Point mutations in a minibinder against a DUF559 domain-containing protein

The target is a bacterial DUF559 domain-containing protein.

Target sequence: MSRADSDEYYVLDLCDAVIGAPGVRQARFDWLRGDPSAKRPRGSTLPVDGYWPDLGLVVEFQEEQHSEAVELFDRRQTVSGVDRGQQRRIYDARKRALILERGLRLVVIEKAAFTVRSRRIVRDRTRDIAVVREHLGLG

Starting binder sequence: SMSNEQYNEYIRQFLQQIREERAAAGVPGASPDKPLPADVISEYKRPGTPKFKEFLDFLERKYNQ

Computed backbone of the complex, before any changes:
């Protein structure tokens, strides 16, 4: 199975087509890092799925159907926040905040925004381009 | 329910509020126009802290409007 078969790669290719320019896959920024550790005192750079520098645009494709906002709000009965799986979700929330603080536009496209069967997008380029255009705000 | 775009807008508003508060408090190097340091942002995302509760309270007010 080639990388061209992945849903992430397919959706990012649709973004290229809608935008009219290729995005940088797995782009890294010196200012976008994970938590420090003894081995990496500044933390390791974190990649973003796609980056279009001329638009100041970052696109993240989310394979799993979940909502950061729902997890934070629906589980806030634990006043100190949610501990289960919390480290990864807090990391994603910090990543989002760092990207936004740099003045970049962040568009998150979930797999569930497409027609899905057996955990894979049922590919229909015309329909799927419309989904991507809507997310990008390009009609 | 809240879209990712609306959630991002609430995050931007919160971050702007923190930038303004730090500048008004005279924090050295702080400015309403300069990005927050990464360690400051991390404080607001660390569960079990007063800053994390402040962040959640802000989101709750926005989500329920």
């Amino acid at each position: 199975m080639s990388r061209a078969d992945s849903d992430e790669y397919y959706v990012l290719d649709l973004c290229d087509a809608v935008i009219g320019a290729p995005g940088v896959r797995q782009a890294r920024f010196d200012w976008l890092r994970g938590d420090p550790s003894a081995k990496r005192p500044r933390g390791s750079t974190l990649p973003v799925d796609g980056y279009w520098p001329d638009l100041g645009l970052v696109v993240e494709f989310q394979e799993e159907q979940h909502s950061e906002a729902v997890e934070l709000f629906d589980r806030r009965q634990t006043v100190s926040g949610v501990d289960r799986g919390q480290q990864r979700r807090i990391y994603d929330a910090r990543k989002r905040a760092l990207i936004l603080e740099r003045g970049l536009r962040l568009v998150v496209i979930e797999k569930a925004a497409f027609t899905v069967r057996s955990r894979r997008i049922v590919r229909d380029r015309t329909r799927d381009i419309a989904v991507v255009r809507e997310h990008l705000g390009l009609g | 329910s809240m879209s990712n775009e609306q959630y991002n807008e609430y995050i931007r508003q919160f971050l702007q509020q923190i930038r303004e508060e730090r500048a008004a408090a005279g924090v050295p190097g702080a400015s309403p126009d300069k990005p927050l340091p990464a360690d400051v942002i991390s404080e607001y995302k660390r569960p079990g802290t007063p800053k994390f509760k402040e962040f959640l309270d802000f989101l709750e007010r926005k989500y329920n409007q």

All structures and binding outcomes here are computed predictions, with no measurements behind them.

1. Y7->D. In the binder's first helix, Y7 hydrogen-bonds to target E68 and rests against E68, A69 and R96. The variant ranks far lower than the starting design, which remains the incumbent. No reliable binding pose emerges, probably because aspartate is too short to replace the ring and brings a negative charge toward E68.

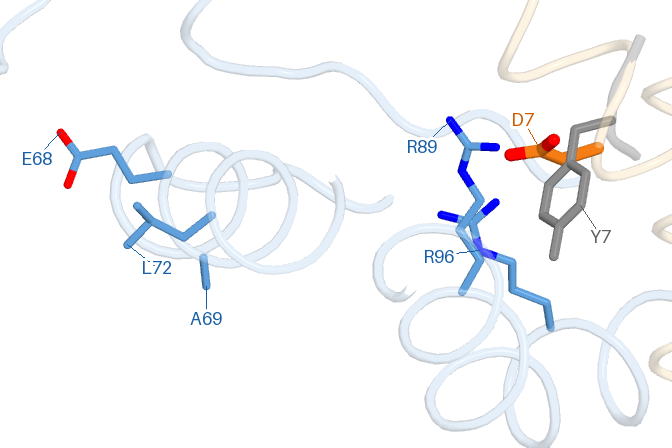
Y7->D near target E68, A69 and R96, with the old side chain gray, the new one orange and target residues blue. These views use one predicted model apiece and draw its polar contacts as dashes; some don't hold up in repeat predictions, and the text doesn't count them.

2. N4->Y. One turn earlier, binder N4 hydrogen-bonds to target R96 and touches V108. Predicted affinity decreases sharply. The binder can no longer be placed with confidence, which suggests that a bulky ring cannot substitute for the compact amide beside R96.

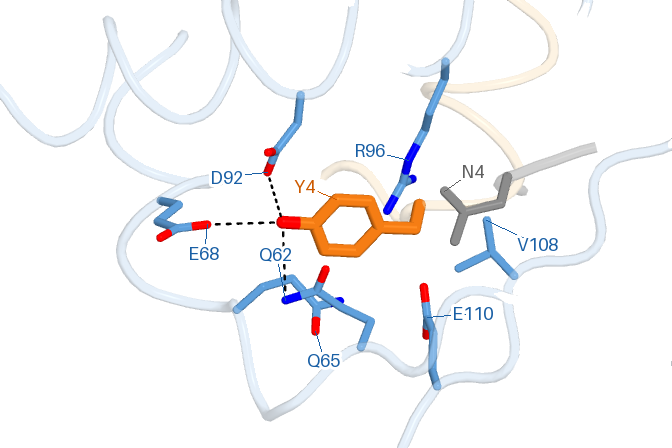
N4->Y with target residues including R96, V108 and E110.

3. K53->E. K53, in the binder's third helix, has no consistent contact with the target. Reversing its charge is predicted to boost binding, and this variant becomes the incumbent. E53 lies against target loop residue R76 and forms a salt bridge with it, so the gain likely comes from offering that arginine an opposite charge.

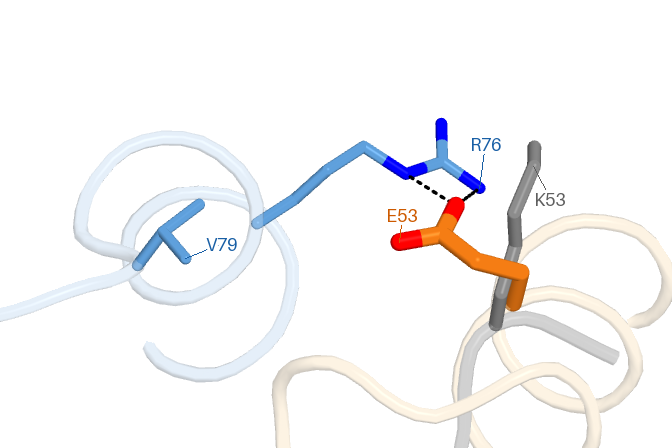
K53->E beside target R76 and V79.

4. Y7->K. With E53 carried forward, lysine replaces the binder tyrosine that contacts target E68, A69 and R96. This is expected to hurt badly. K7 still touches R96 but puts two positive charges together. The pose shifts, and binder R19 loses its packing against target E101. Repulsion plausibly compounds the loss of the ring.

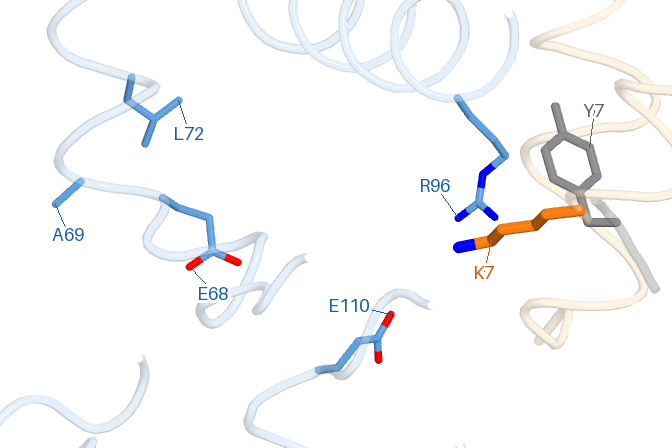
Y7->K with target E68, A69 and R96.

5. E5->M. Binder E5, in the first helix, only grazes target R105. Predicted affinity is essentially unchanged, and the incumbent stays. Methionine finds no lasting contact, so this position seems to contribute little to the interface.

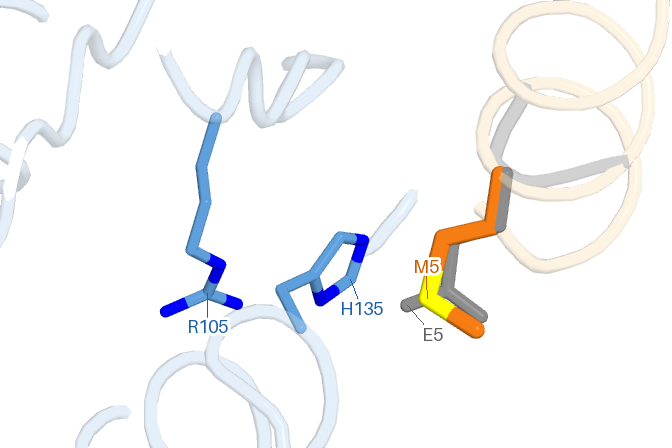
E5->M shown with target R105 and H135.

6. P47->Q. P47 sits in the loop between the binder's second and third helices and touches target R75 in the incumbent. The mutation is expected to reduce affinity greatly. Glutamine makes no stable contact, and the binder shifts, separating its Y7 from target E68 and A69. Proline's rigidity may help hold the helices in register with the target.

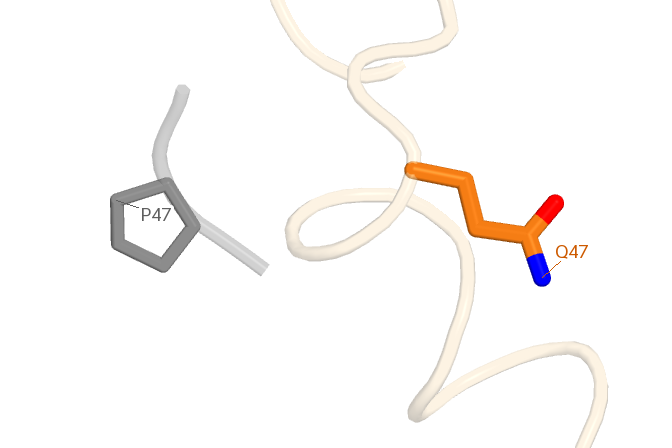
P47->Q, with the old binder superimposed on the new pose.

7. E60->I. From the third helix, binder E60 leans on target F73 and forms a salt bridge with R76. The variant ranks far lower. Isoleucine keeps the F73 contact but cannot pair with the arginine, and binder F55 loses touch with target L72. Hydrophobic contact alone apparently cannot make up for the missing charge.

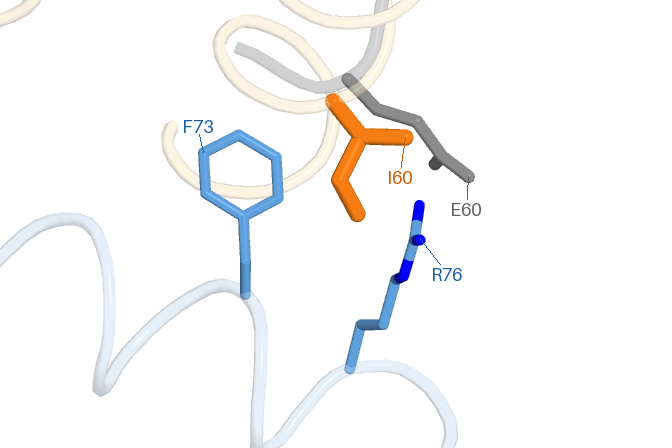
E60->I next to target F73 and R76.

8. N8->F. In the first helix, binder N8 hydrogen-bonds to target R96 and to the backbone of L106, while touching L100. Phenylalanine is predicted to diminish binding severely, and no trustworthy pose results. Its ring can form neither hydrogen bond and is probably too large for a site that suits a small amide.

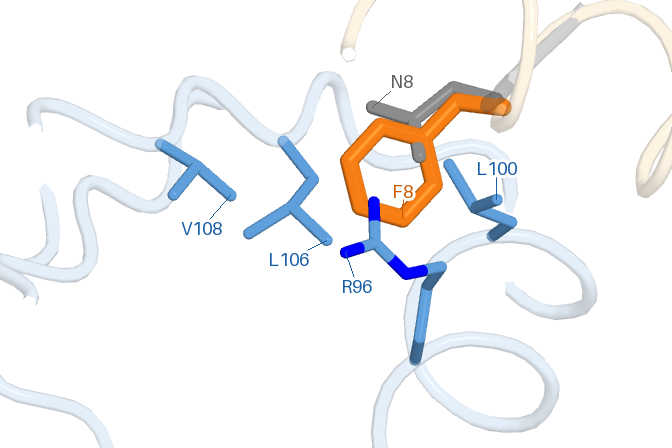
N8->F overlaid on the earlier pose, with target R96, L100, L106 and V108.

9. P35->D. Binder P35, in the loop after the first helix, rests against target E101. Predicted affinity decreases steeply. The new aspartate places its negative charge close to E101, and binder F55 again parts from target L72. Repulsion is the likely cause, perhaps along with a more flexible loop.

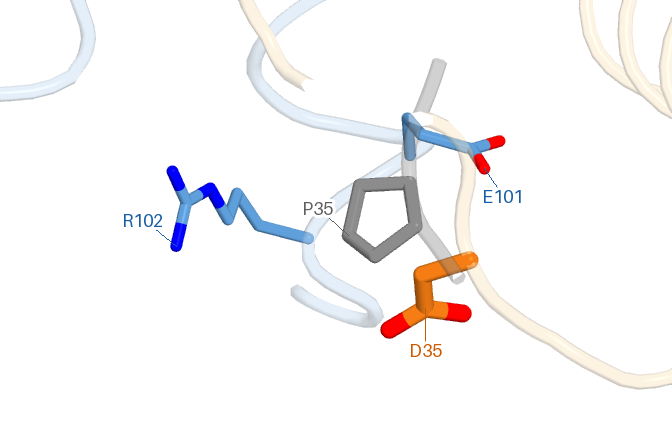
P35->D near target E101 and R102.

10. L36->V. The neighboring binder residue, L36, packs against target E101 and hydrogen-bonds to it through the backbone. Valine is expected to hurt greatly, leaving no dependable model of the complex. Its shorter, beta-branched side chain may disturb the loop shape that presents the backbone to E101.

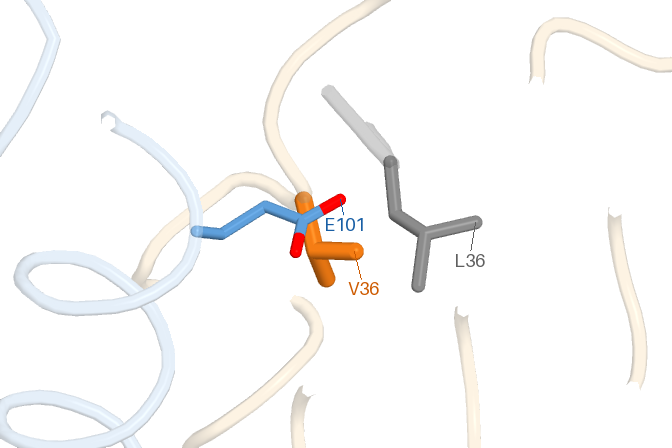
L36->V overlaid on the earlier pose, beside target E101.

11. K34->R. In the same binder loop, K34 makes only glancing contact with target E101. The variant ranks about level with the incumbent and is not kept. Arginine also just brushes E101, consistent with a swap that preserves charge at the edge of the interface.

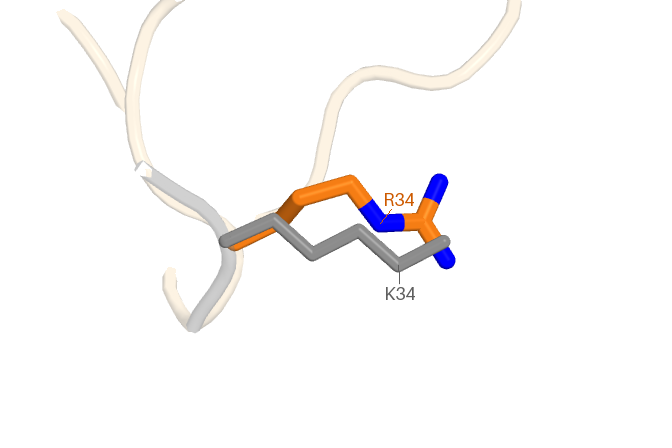
A close-up of K34->R on the binder.

12. I11->Q. Binder I11, in the first helix, covers a hydrophobic patch formed by target A97 and L100. The mutation is expected to reduce affinity substantially. Glutamine still reaches both residues, but binder Y7 and N8 lose their packing and hydrogen bond, respectively, with target R96. New hydrogen bonds elsewhere, such as binder S42 to target D35, evidently do not compensate. A polar amide probably suits this greasy patch poorly.

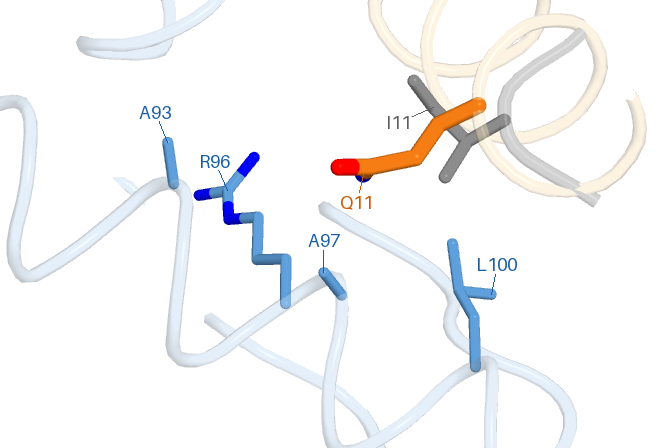
I11->Q with target A93, R96, A97 and L100.

13. L36->Y. Tyrosine replaces the binder loop leucine that holds target E101 by packing and a backbone hydrogen bond. This variant ranks far lower, and its placement on the target is uncertain. With both a smaller and a larger residue disfavored, the loop seems to depend on leucine's particular shape.

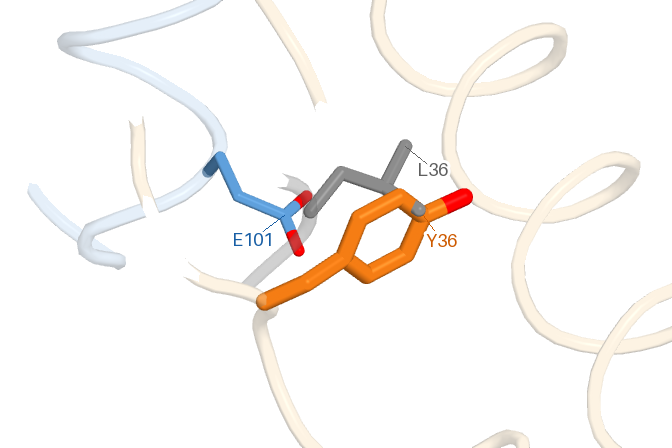
L36->Y beside target E101.

14. Y7->N. A neutral amide takes the place of the binder ring that lies against target E68, A69 and R96. Predicted affinity decreases drastically, with no convincing pose. Acidic, basic and neutral replacements all fare poorly, which points to the missing aromatic ring as the shared problem.

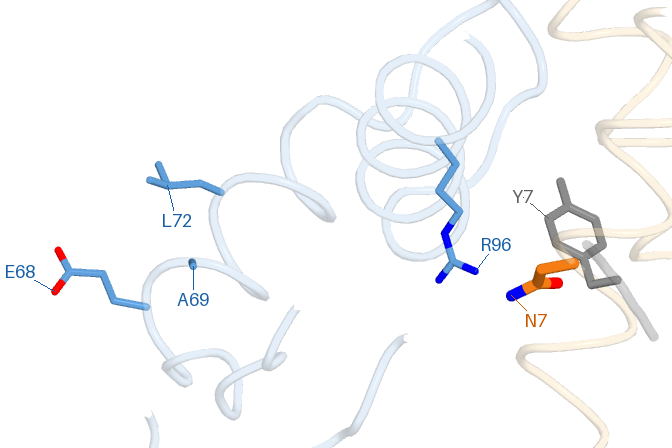
Y7->N with target E68, A69, L72 and R96.

15. R19->K. Binder R19, further along the first helix, lies against target E101 and forms a salt bridge with it. Lysine is predicted to diminish binding. Both the packing and the salt bridge survive, so the contacts do not explain the drop. Arginine's broad, flat charged group may simply pair better with the carboxylate.

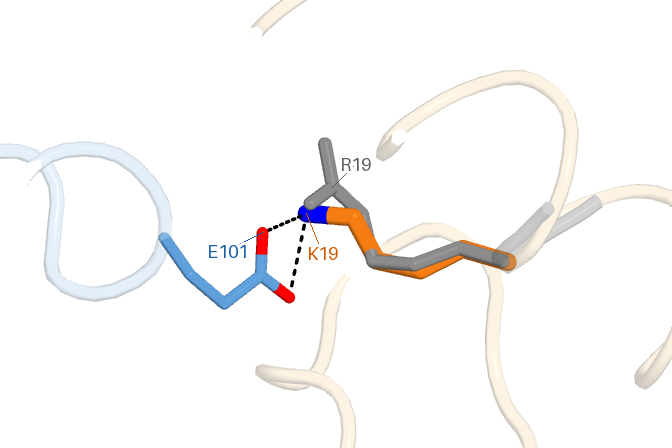
R19->K next to target E101.

16. I11->W. The largest side chain replaces the binder isoleucine that sits on target A97 and L100. The mutation is expected to hurt severely, and the complex cannot be modelled confidently. Tryptophan likely crowds the space between the two helices. Together with the glutamine variant, this suggests that both size and hydrophobicity matter here.

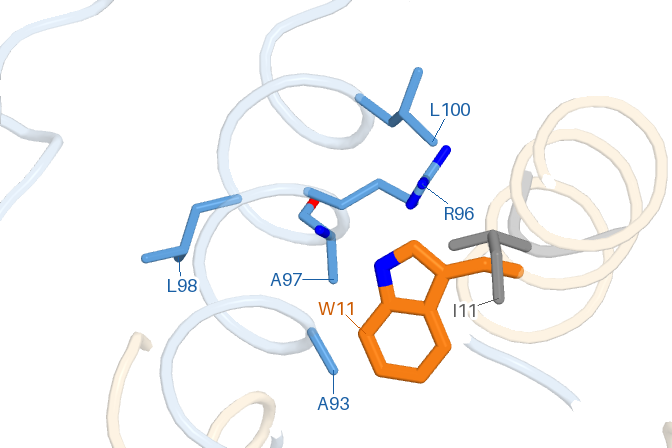
I11->W overlaid on the earlier pose, with target R96, A97 and L100.

17. L56->W. In the third helix, binder L56 nestles among target L72, F73 and R76. The variant ranks far below the incumbent. Of those partners tryptophan keeps only L72, and binder R12 also loses contact with target L100. The ring is probably too bulky to settle where leucine fits.

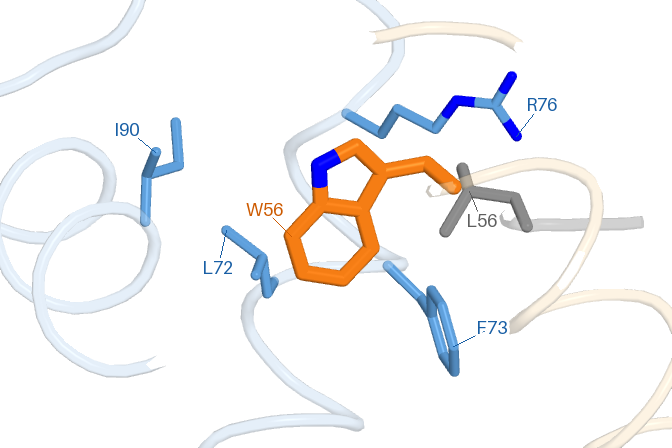
L56->W with target L72, F73, R76 and I90.

18. K45->F. Binder K45, in the second helix, lies along target A93 and R94. The mutation is expected to enhance affinity greatly, and the variant becomes the incumbent. F45 keeps both contacts and adds A97, while binder M2, I11 and I41 gain packing on target A69, R96 and A97, respectively. The ring likely covers the small alanines better and removes a positive charge near R94. Binder Y7 loses its contact with target E68, suggesting that this hydrogen bond is dispensable.

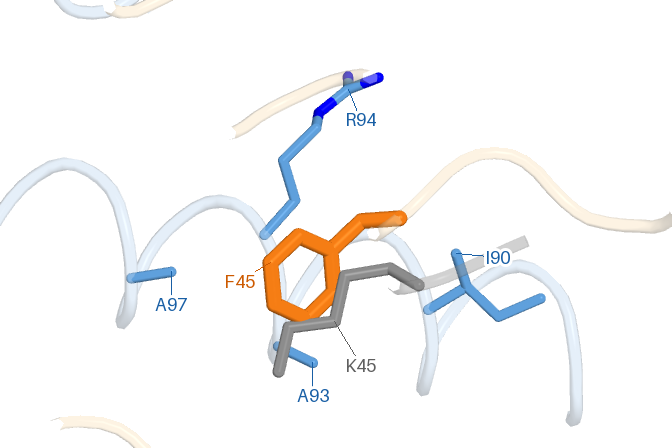
K45->F with target I90, A93, R94 and A97.

The best design overall carries K53->E and K45->F. It ranks far higher than the starting design, and its interface is predicted with confidence.

Final binder sequence: SMSNEQYNEYIRQFLQQIREERAAAGVPGASPDKPLPADVISEYFRPGTPKFEEFLDFLERKYNQ

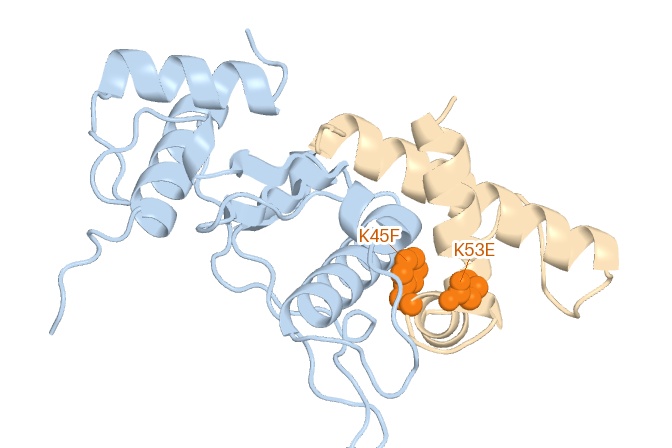
The final complex, with the target pale blue, the binder pale orange and the K45->F and K53->E side chains as orange spheres.

For this target, the predictions favor well-fitted hydrophobic cover over the helix bearing A93, A97 and L100: an aromatic ring at binder position 45 and a medium-sized aliphatic residue at 11. Around target R96, they favor small hydrogen-bonding amides at binder positions 4 and 8, plus the tyrosine ring at 7. Target E101 is best met by binder R19 and an intact P35 and L36 loop. Target R76 calls for acidic partners at binder positions 53 and 60, with leucine at 56 packed between them.

The predictions disfavor like charges near target R96 or E101, a polar residue at binder position 11, large rings at 4, 8, 11, 36 or 56, and the tested replacements of loop prolines 35 and 47. Even conservative swaps at binder L36 and R19 lower predicted affinity, whereas the mutations at peripheral positions 5 and 34 make little difference.